A helical minibinder against endonuclease YncB

The target is YncB, an endonuclease of the thermonuclease family from Weeksellaceae: MIKFYSLLLILLSSFCFSQYKVTRVIDGDTIEVLNNKKEKIRIRLAEIDCPEKGQNFSAKATKFTNDAVWNKTVEIEITSVDRYGRSIGKVYYNNKYLSAELVKKGLAIVYRKYSKDMKLIDLENKAKLKKIGIWSDPNFVIPEQFRKLKKKN

The starting design is a minibinder of 64 residues: ETWEEYFRRFKDPRDALDAVADEVQRTGDPELEEIYRRLFNAYYDGNYEEYLRQFRRFYERLRQ

In silico complex, binder last:
Amino acid sequence: MIKFYSLLLILLSSFCFSQYKVTRVIDGDTIEVLNNKKEKIRIRLAEIDCPEKGQNFSAKATKFTNDAVWNKTVEIEITSVDRYGRSIGKVYYNNKYLSAELVKKGLAIVYRKYSKDMKLIDLENKAKLKKIGIWSDPNFVIPEQFRKLKKKN
Amino acid sequence: ETWEEYFRRFKDPRDALDAVADEVQRTGDPELEEIYRRLFNAYYDGNYEEYLRQFRRFYERLRQ
Repeated sequence: MIKFYSLLLILLSSFCFSQYKVTRVIDGDTIEVLNNKKEKIRIRLAEIDCPEKGQNFSAKATKFTNDAVWNKTVEIEITSVDRYGRSIGKVYYNNKYLSAELVKKGLAIVYRKYSKDMKLIDLENKAKLKKIGIWSDPNFVIPEQFRKLKKKN
Repeated sequence: ETWEEYFRRFKDPRDALDAVADEVQRTGDPELEEIYRRLFNAYYDGNYEEYLRQFRRFYERLRQ
């Protein structure tokens, strides 16, 4: 009984985690996954904002996310769902937080409106000090401002 | 059919890249997975020579 419960606990632990197969990487902060009904859903990475298409480092952020998670099963903690059916989630792979790894590499900024995580902020500050990725470009416009400039023009 | 003729059937290189992804996911073939990673990187690097080299590898593997 104890040995059987140990194996069952491992299986229940796996059952309790929200695990998804990553089918596509759309861009650095957006992936497509299969849910348990084999339906494709889009996951927006929580707490960060990657460069938009047309910005410097957009391709590098996209390649990083693809190398990290494409065609793998990842753990996702869905934190919200928007009105268009897009889920916002924290994505974990190989015991790493994908949003944190992108910030560490200077491939994303911390979206301060939705993150109280001082570890993410510290990683961003370290990337800034070392001028890594985004922070190596003195003309880089944060993605939120870039989107606003495109709307005005 | 040559690999060039097959490649020209796709609307653009992004559609071709997606077709390779579908085949990797259908077969679980680790060689196709490596080809896809190289294709993906070449696509986003704008490295057309590497992209075409890897797409030819895909075609030849597909026909086996």

The site on YncB combines a strand carrying T23 and R24, a helix carrying A59, T62, K63, N66 and D67, and the loop residue W70 with its neighbor N71. The binder meets it with two helices. From its second helix, D18 and D22 form salt bridges with target R24, Q25 lies along the strand, and A21 and V24 touch W70. From its third helix, E33 and Y36 also touch W70, while F40, N41, Y44 and D45 gather around target K63.

All structures and effects on binding described here are computed, and none has been tested by experiment. Each design is made from, and compared with, the best one so far, called the incumbent.

Design 1. The binder changes from R to Q at position 14 and from Q to R at position 25, both in the second helix. R14 only grazes target V25, whereas Q25 rests against T23 and hydrogen-bonds to its backbone and to R24. The modelled interaction gets much weaker, and the starting design remains the incumbent. The mutant cannot be placed reliably on the target. An arginine at position 25 may be repelled by target R24, but the effects of the two mutations cannot be separated.

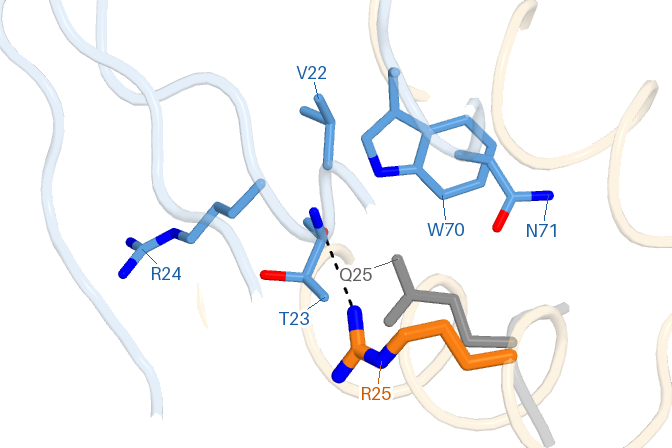
Q to R at binder position 25 near target T23, R24 and W70, with the old side chain gray, the new one orange and target residues blue. The close-ups each come from a single predicted structure, whose polar contacts are dashed; the discussion ignores those that don't recur across predictions.

Design 2. Q to L at position 25 is combined with Y to H at position 44. Q25 holds the target strand at T23 and R24, and Y44 lies across A59, T62 and K63 of the target helix. This design underperforms badly in silico and is dropped. Its binding mode is uncertain, so there are no new contacts to interpret. Lost hydrogen bonds at the strand or a smaller, more polar ring on the helix could be responsible, and this result alone does not say which.

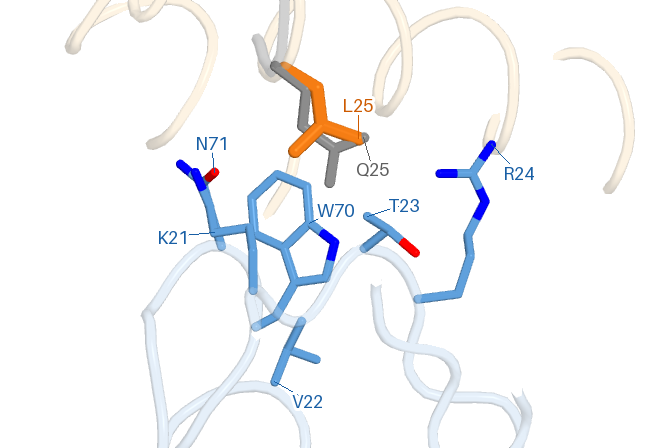
Q to L at binder position 25, beside target T23, R24, W70 and N71.

Design 3. The mutation is R to K at position 37, in the third helix, where the arginine just brushes target D67. Computed binding is essentially unchanged, and the incumbent stays. The lysine finds no lasting partner on the target. Exchanging one positive side chain for another probably costs little when the original contact is so marginal.

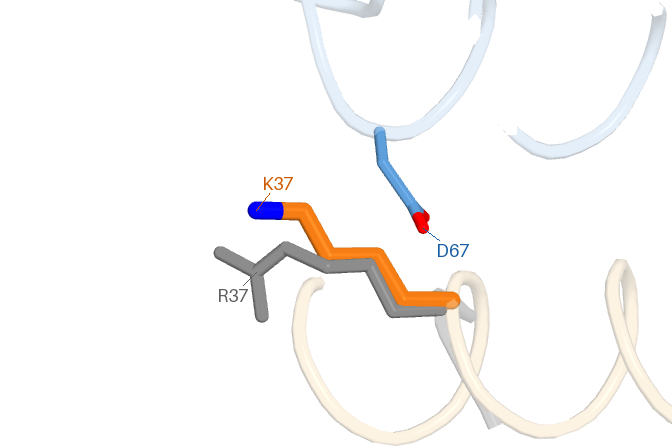
R to K at binder position 37, with target D67.

Design 4. V to Y at position 24 replaces a small, branched side chain that sits against target W70. Computed binding goes down, so valine is retained. Modelling gives no dependable arrangement for the complex. A plausible reading is that the space beside the tryptophan cannot take a large aromatic ring without displacing the binder helix.

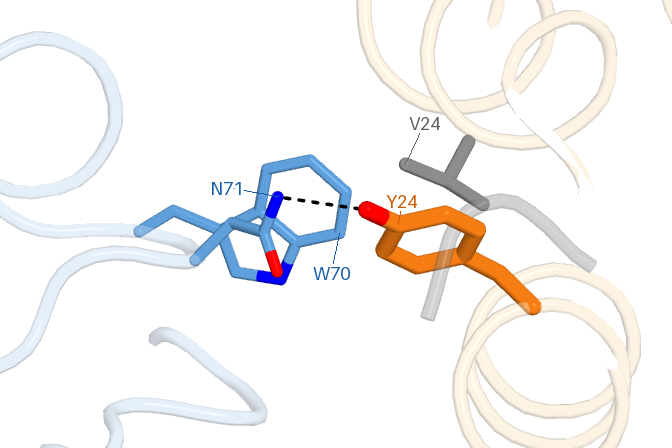
V to Y at binder position 24, next to target W70 and N71.

Design 5. The third helix takes two mutations, E to L at position 33 and R to H at position 37. E33 leans on target W70, and R37 has its glancing contact with D67. The pair underperforms the incumbent by a wide margin in silico, and neither is kept. With no trustworthy bound structure, contacts cannot explain the loss or assign it to one mutation.

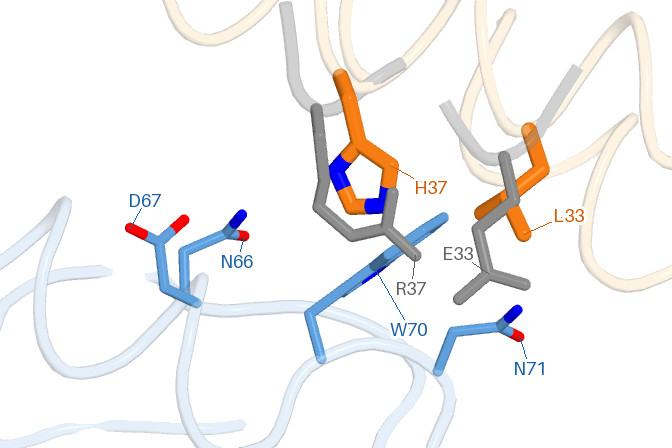
E to L at binder position 33 and R to H at position 37, with target N66, D67, W70 and N71.

Design 6. A to I at position 21 enlarges another residue that touches target W70. The modelled interaction gets weaker, and alanine stays. The isoleucine still meets W70, binder R37 now reaches that ring too, and binder Q25 gains a hydrogen bond to target K40. However, Q25 loses its packing against T23 and its hydrogen bond to R24, and the backbone hydrogen bond between binder D18 and R24 disappears. The added bulk seems to shift the second helix out of its fit along the strand.

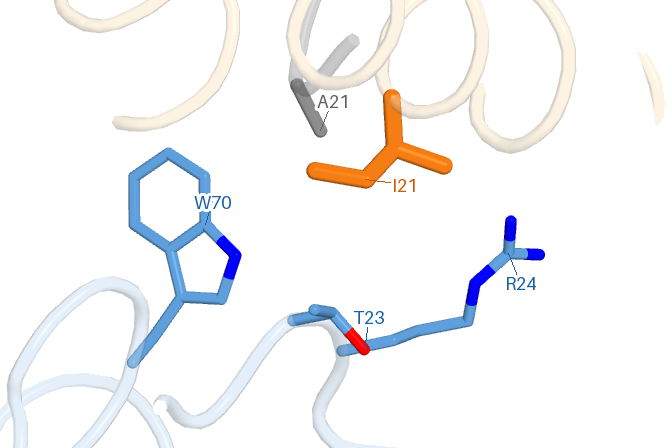
A to I at binder position 21, among target T23, R24 and W70.

Design 7. Q to L at position 25 is now made alone, removing the amide that hydrogen-bonds to target R24 and the backbone of T23. Computed binding goes up, and this design becomes the incumbent. The leucine nestles against T23, W70 and N71, although binder D18 loses its backbone hydrogen bond with R24. Filling the space between strand and tryptophan with a nonpolar side chain is apparently worth more than surface hydrogen bonds, for which water competes. Design 2 differs from this one only by Y to H at position 44, which points to that mutation as the source of its large loss.

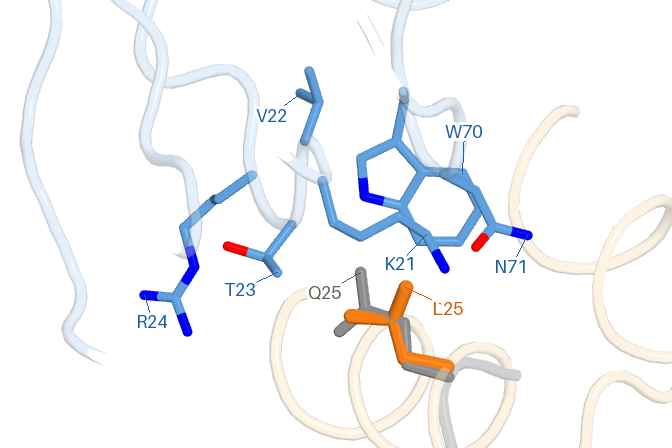
Q to L at binder position 25, shown with target K21, T23, R24, W70 and N71.

Design 8. D to F at position 18 puts an aromatic ring in place of a carboxylate that forms a salt bridge with target R24. The design underperforms in silico and is set aside. The phenylalanine lies against R24, and hydrogen bonds appear from binder R14 to the backbone of target I26 and from binder Y36 to target N66. These additions seem not to repay the loss of the charge pair.

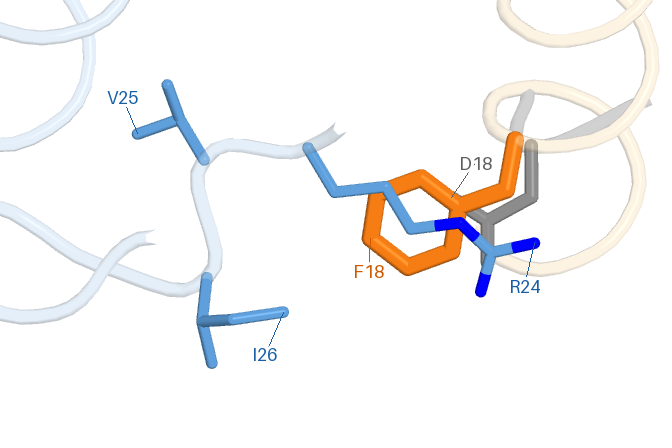
D to F at binder position 18, by target R24, V25 and I26.

Design 9. In the third helix, N to H at position 41 alters a residue that rests on target K63. The modelled interaction gets stronger, and the histidine is carried forward alongside L25. It keeps the contact with K63 and also reaches D67, touching it and forming a hydrogen bond. The imidazole probably suits this spot because it offers both a flat surface for the lysine's aliphatic stem and a donor for the aspartate one helical turn away.

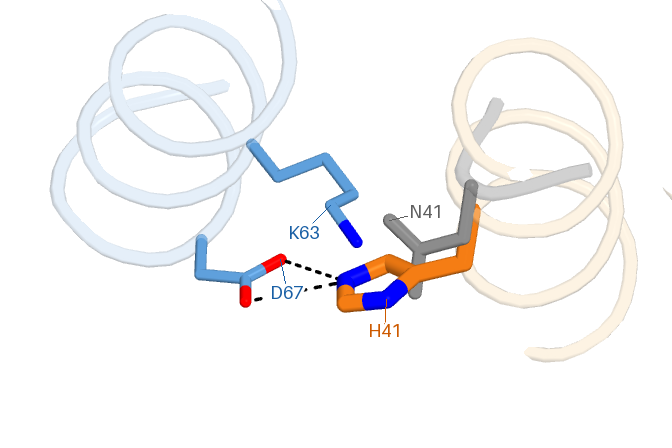
N to H at binder position 41, with target K63 and D67.

Design 10. D to E at position 15 lengthens an acidic side chain in the second helix that has no persistent contact with the target. In silico the design is about level with the incumbent, which is retained. The glutamate does not engage the target either, as might be expected of a conservative mutation outside the interface.

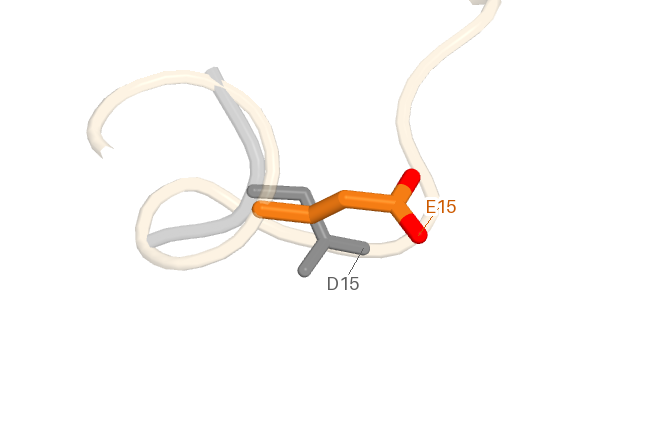
D to E at binder position 15, with no target residue near enough to draw.

Design 11. A to G at position 19, in the second helix, comes with E to R at position 34, in the third. Neither original residue makes a regular contact with YncB. The design outperforms the incumbent in silico and replaces it, so both mutations are kept. The new residues also stay clear of the target, but binder Y36 gains a hydrogen bond to target N66. An indirect effect on helix position or overall charge is possible. The contacts do not establish a cause, and neither mutation can be credited alone.

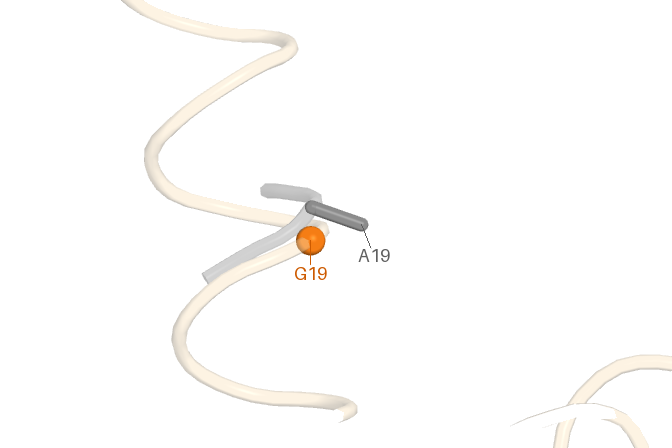
A to G at binder position 19, where no target residue is close enough to appear.

Design 12. L to T at position 25 puts a shorter, more polar side chain where leucine touches target T23, W70 and N71. Computed binding goes down sharply, and leucine stays. The threonine makes only a faint contact with T23. Binder R37 settles against W70, and the hydrogen bond from Y36 to target N66 is lost. Threonine probably leaves the space between strand and tryptophan underfilled, which agrees with the reading of design 7.

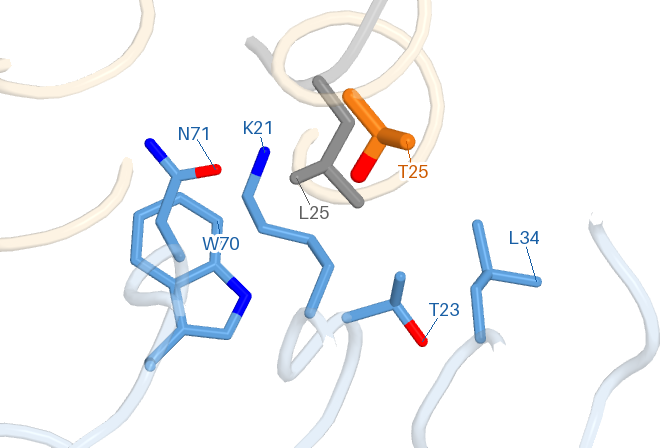
L to T at binder position 25, near target T23, W70 and N71.

Design 13. Two mutations preserve charge, D to E at position 18 and R to K at position 37. In the incumbent, D18 lies against target R24 and forms a salt bridge with it, while R37 now hydrogen-bonds to the backbone of W70. The result is a weaker modelled interaction, and the incumbent stands. E18 keeps both contacts with R24, but binder D22 loses its own salt bridge, and binder R14 comes close to the like charge of R24. K37 has no stable target contact. Either mutation could matter: the longer acid may disturb the charges around R24, and the lysine, harmless in design 3, now gives up a hydrogen bond.

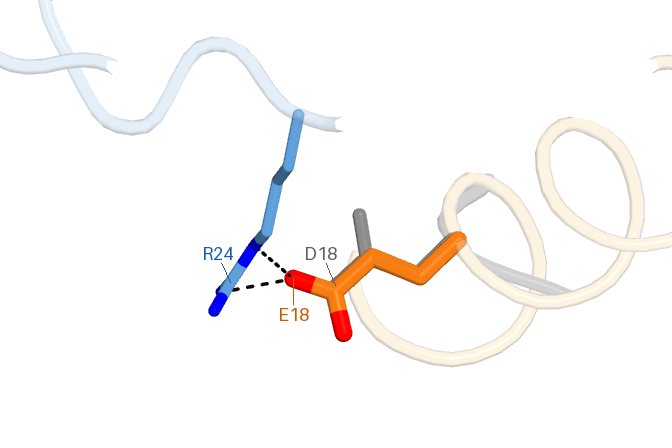
D to E at binder position 18, with target R24.

Design 14. V to T at position 24 is paired with Y to W at position 36. Both original residues touch target W70, and Y36 also hydrogen-bonds to N66. In silico the design underperforms heavily, and it is discarded. Both new residues still meet W70, but the bond to N66 is gone and binder D18 no longer lies snugly against R24. A hydroxyl beside the target's indole, or a bulkier ring lacking tyrosine's hydroxyl, could each be costly, though their shares are unknown.

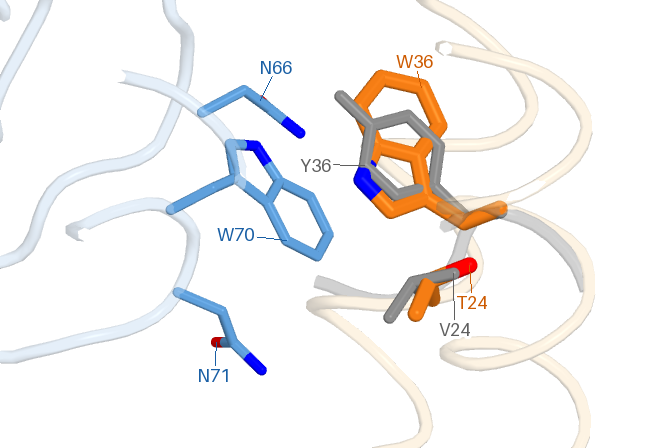
V to T at binder position 24 and Y to W at position 36, with target N66, W70 and N71.

Design 15. The mutations are D to N at position 18 and F to Y at position 40. D18 pairs with target R24, and F40 sits among T62, K63 and N66. The modelled interaction gets far weaker, leaving the incumbent in place. N18 still touches R24 but cannot form a salt bridge. Y40 keeps the contacts of the phenylalanine and adds a hydrogen bond to the backbone of target V25. The lost charge is a likely contributor, as in design 8, but a penalty for accommodating the new hydroxyl cannot be excluded.

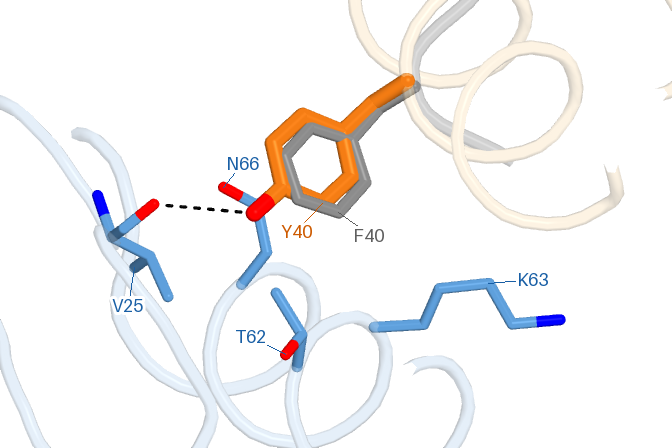
F to Y at binder position 40, among target V25, T62, K63 and N66.

Design 16. L to Y at position 25 and Y to W at position 36 enlarge two neighbors of target W70. L25 also touches T23 and N71, and Y36 bonds to N66. Computed binding goes down steeply, and neither mutation is adopted. No well-defined complex emerges. Crowding around W70 would fit designs 4 and 6, although tryptophan at position 36 is never tested alone, and neither is tyrosine at position 25.

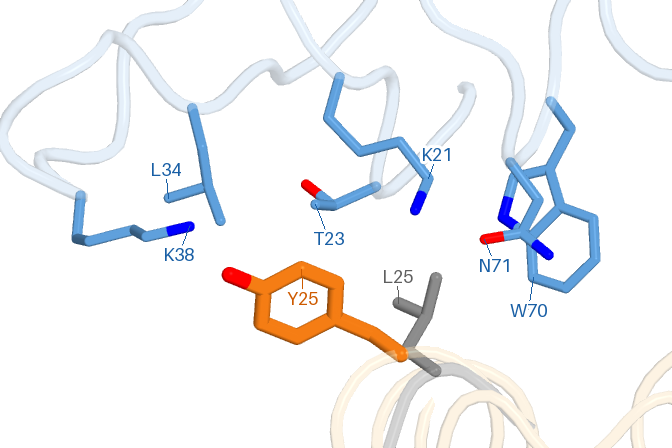
L to Y at binder position 25, with target K21, T23, W70 and N71.

Design 17. H to D at position 41 replaces the ring that spans target K63 and D67 and hydrogen-bonds to the latter. This design greatly underperforms in silico, so histidine is retained. The aspartate still touches K63, but the hydrogen bond is lost and its negative charge lies close to that of D67. Repulsion between the two acids probably outweighs any attraction to the lysine.

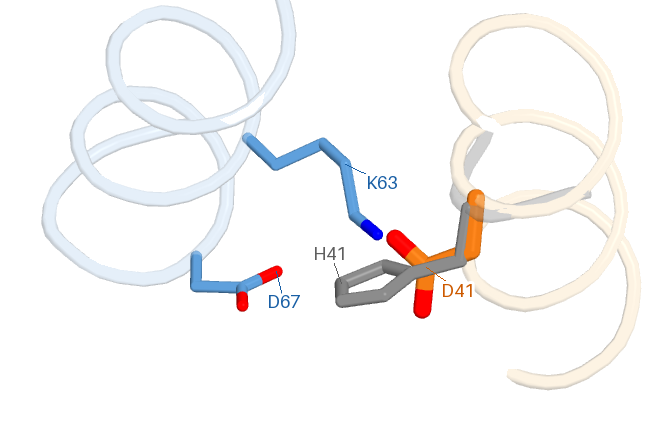
H to D at binder position 41, beside target K63 and D67.

Design 18. D to E at position 45 adds a methylene group to the acid that forms a salt bridge with target K63. Computed binding goes down a long way, and the incumbent is kept. The glutamate forms the same salt bridge, so the contacts do not account for the loss. The longer chain may have poorer geometry or cost more to hold still, but that is conjecture.

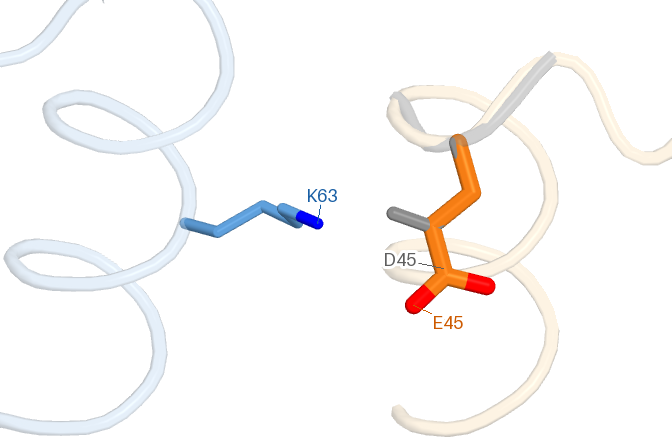
D to E at binder position 45, with target K63.

The best design overall is design 11, which far outperforms the starting design in silico and has a confidently predicted interface. It carries A to G at position 19, Q to L at position 25, E to R at position 34 and N to H at position 41.

Its sequence is: ETWEEYFRRFKDPRDALDGVADEVLRTGDPELERIYRRLFHAYYDGNYEEYLRQFRRFYERLRQ

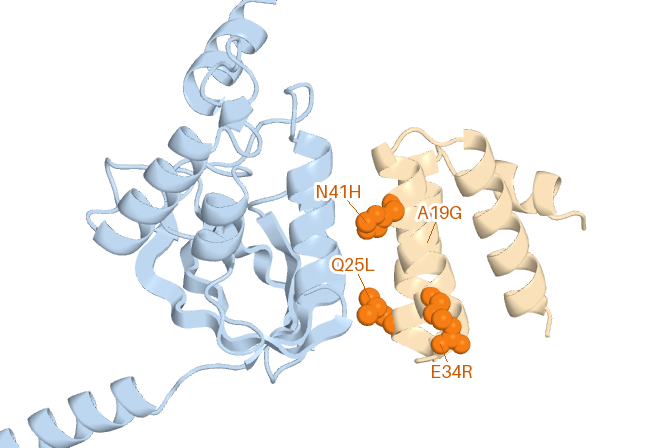
The whole final complex, with the target pale blue, the binder pale orange and the side chains that differ from the start as orange spheres.

The predictions favor a binder that surrounds target W70 closely without crowding it. That means compact residues at binder positions 21 and 24, here alanine and valine, and a medium-sized nonpolar leucine at position 25 to span T23, W70 and N71. Binder E33, Y36 and R37 complete this patch in the final model, with hydrogen bonds to N71, N66 and the W70 backbone respectively, although their individual worth is less certain.

Along the target helix, the favored design has aromatic F40 and Y44 over T62 and K63, a histidine at position 41 that can hydrogen-bond to D67, and aspartate at position 45 to pair with K63. On the strand, target R24 is best served in the models by aspartates at binder positions 18 and 22. The predictions argue against added bulk at positions 21 and 24, a short polar residue at 25, an acid at 41, histidine at 44 and loss of the charge at 18. They also counsel caution in exchanging an interface aspartate for glutamate, even when its salt bridge survives.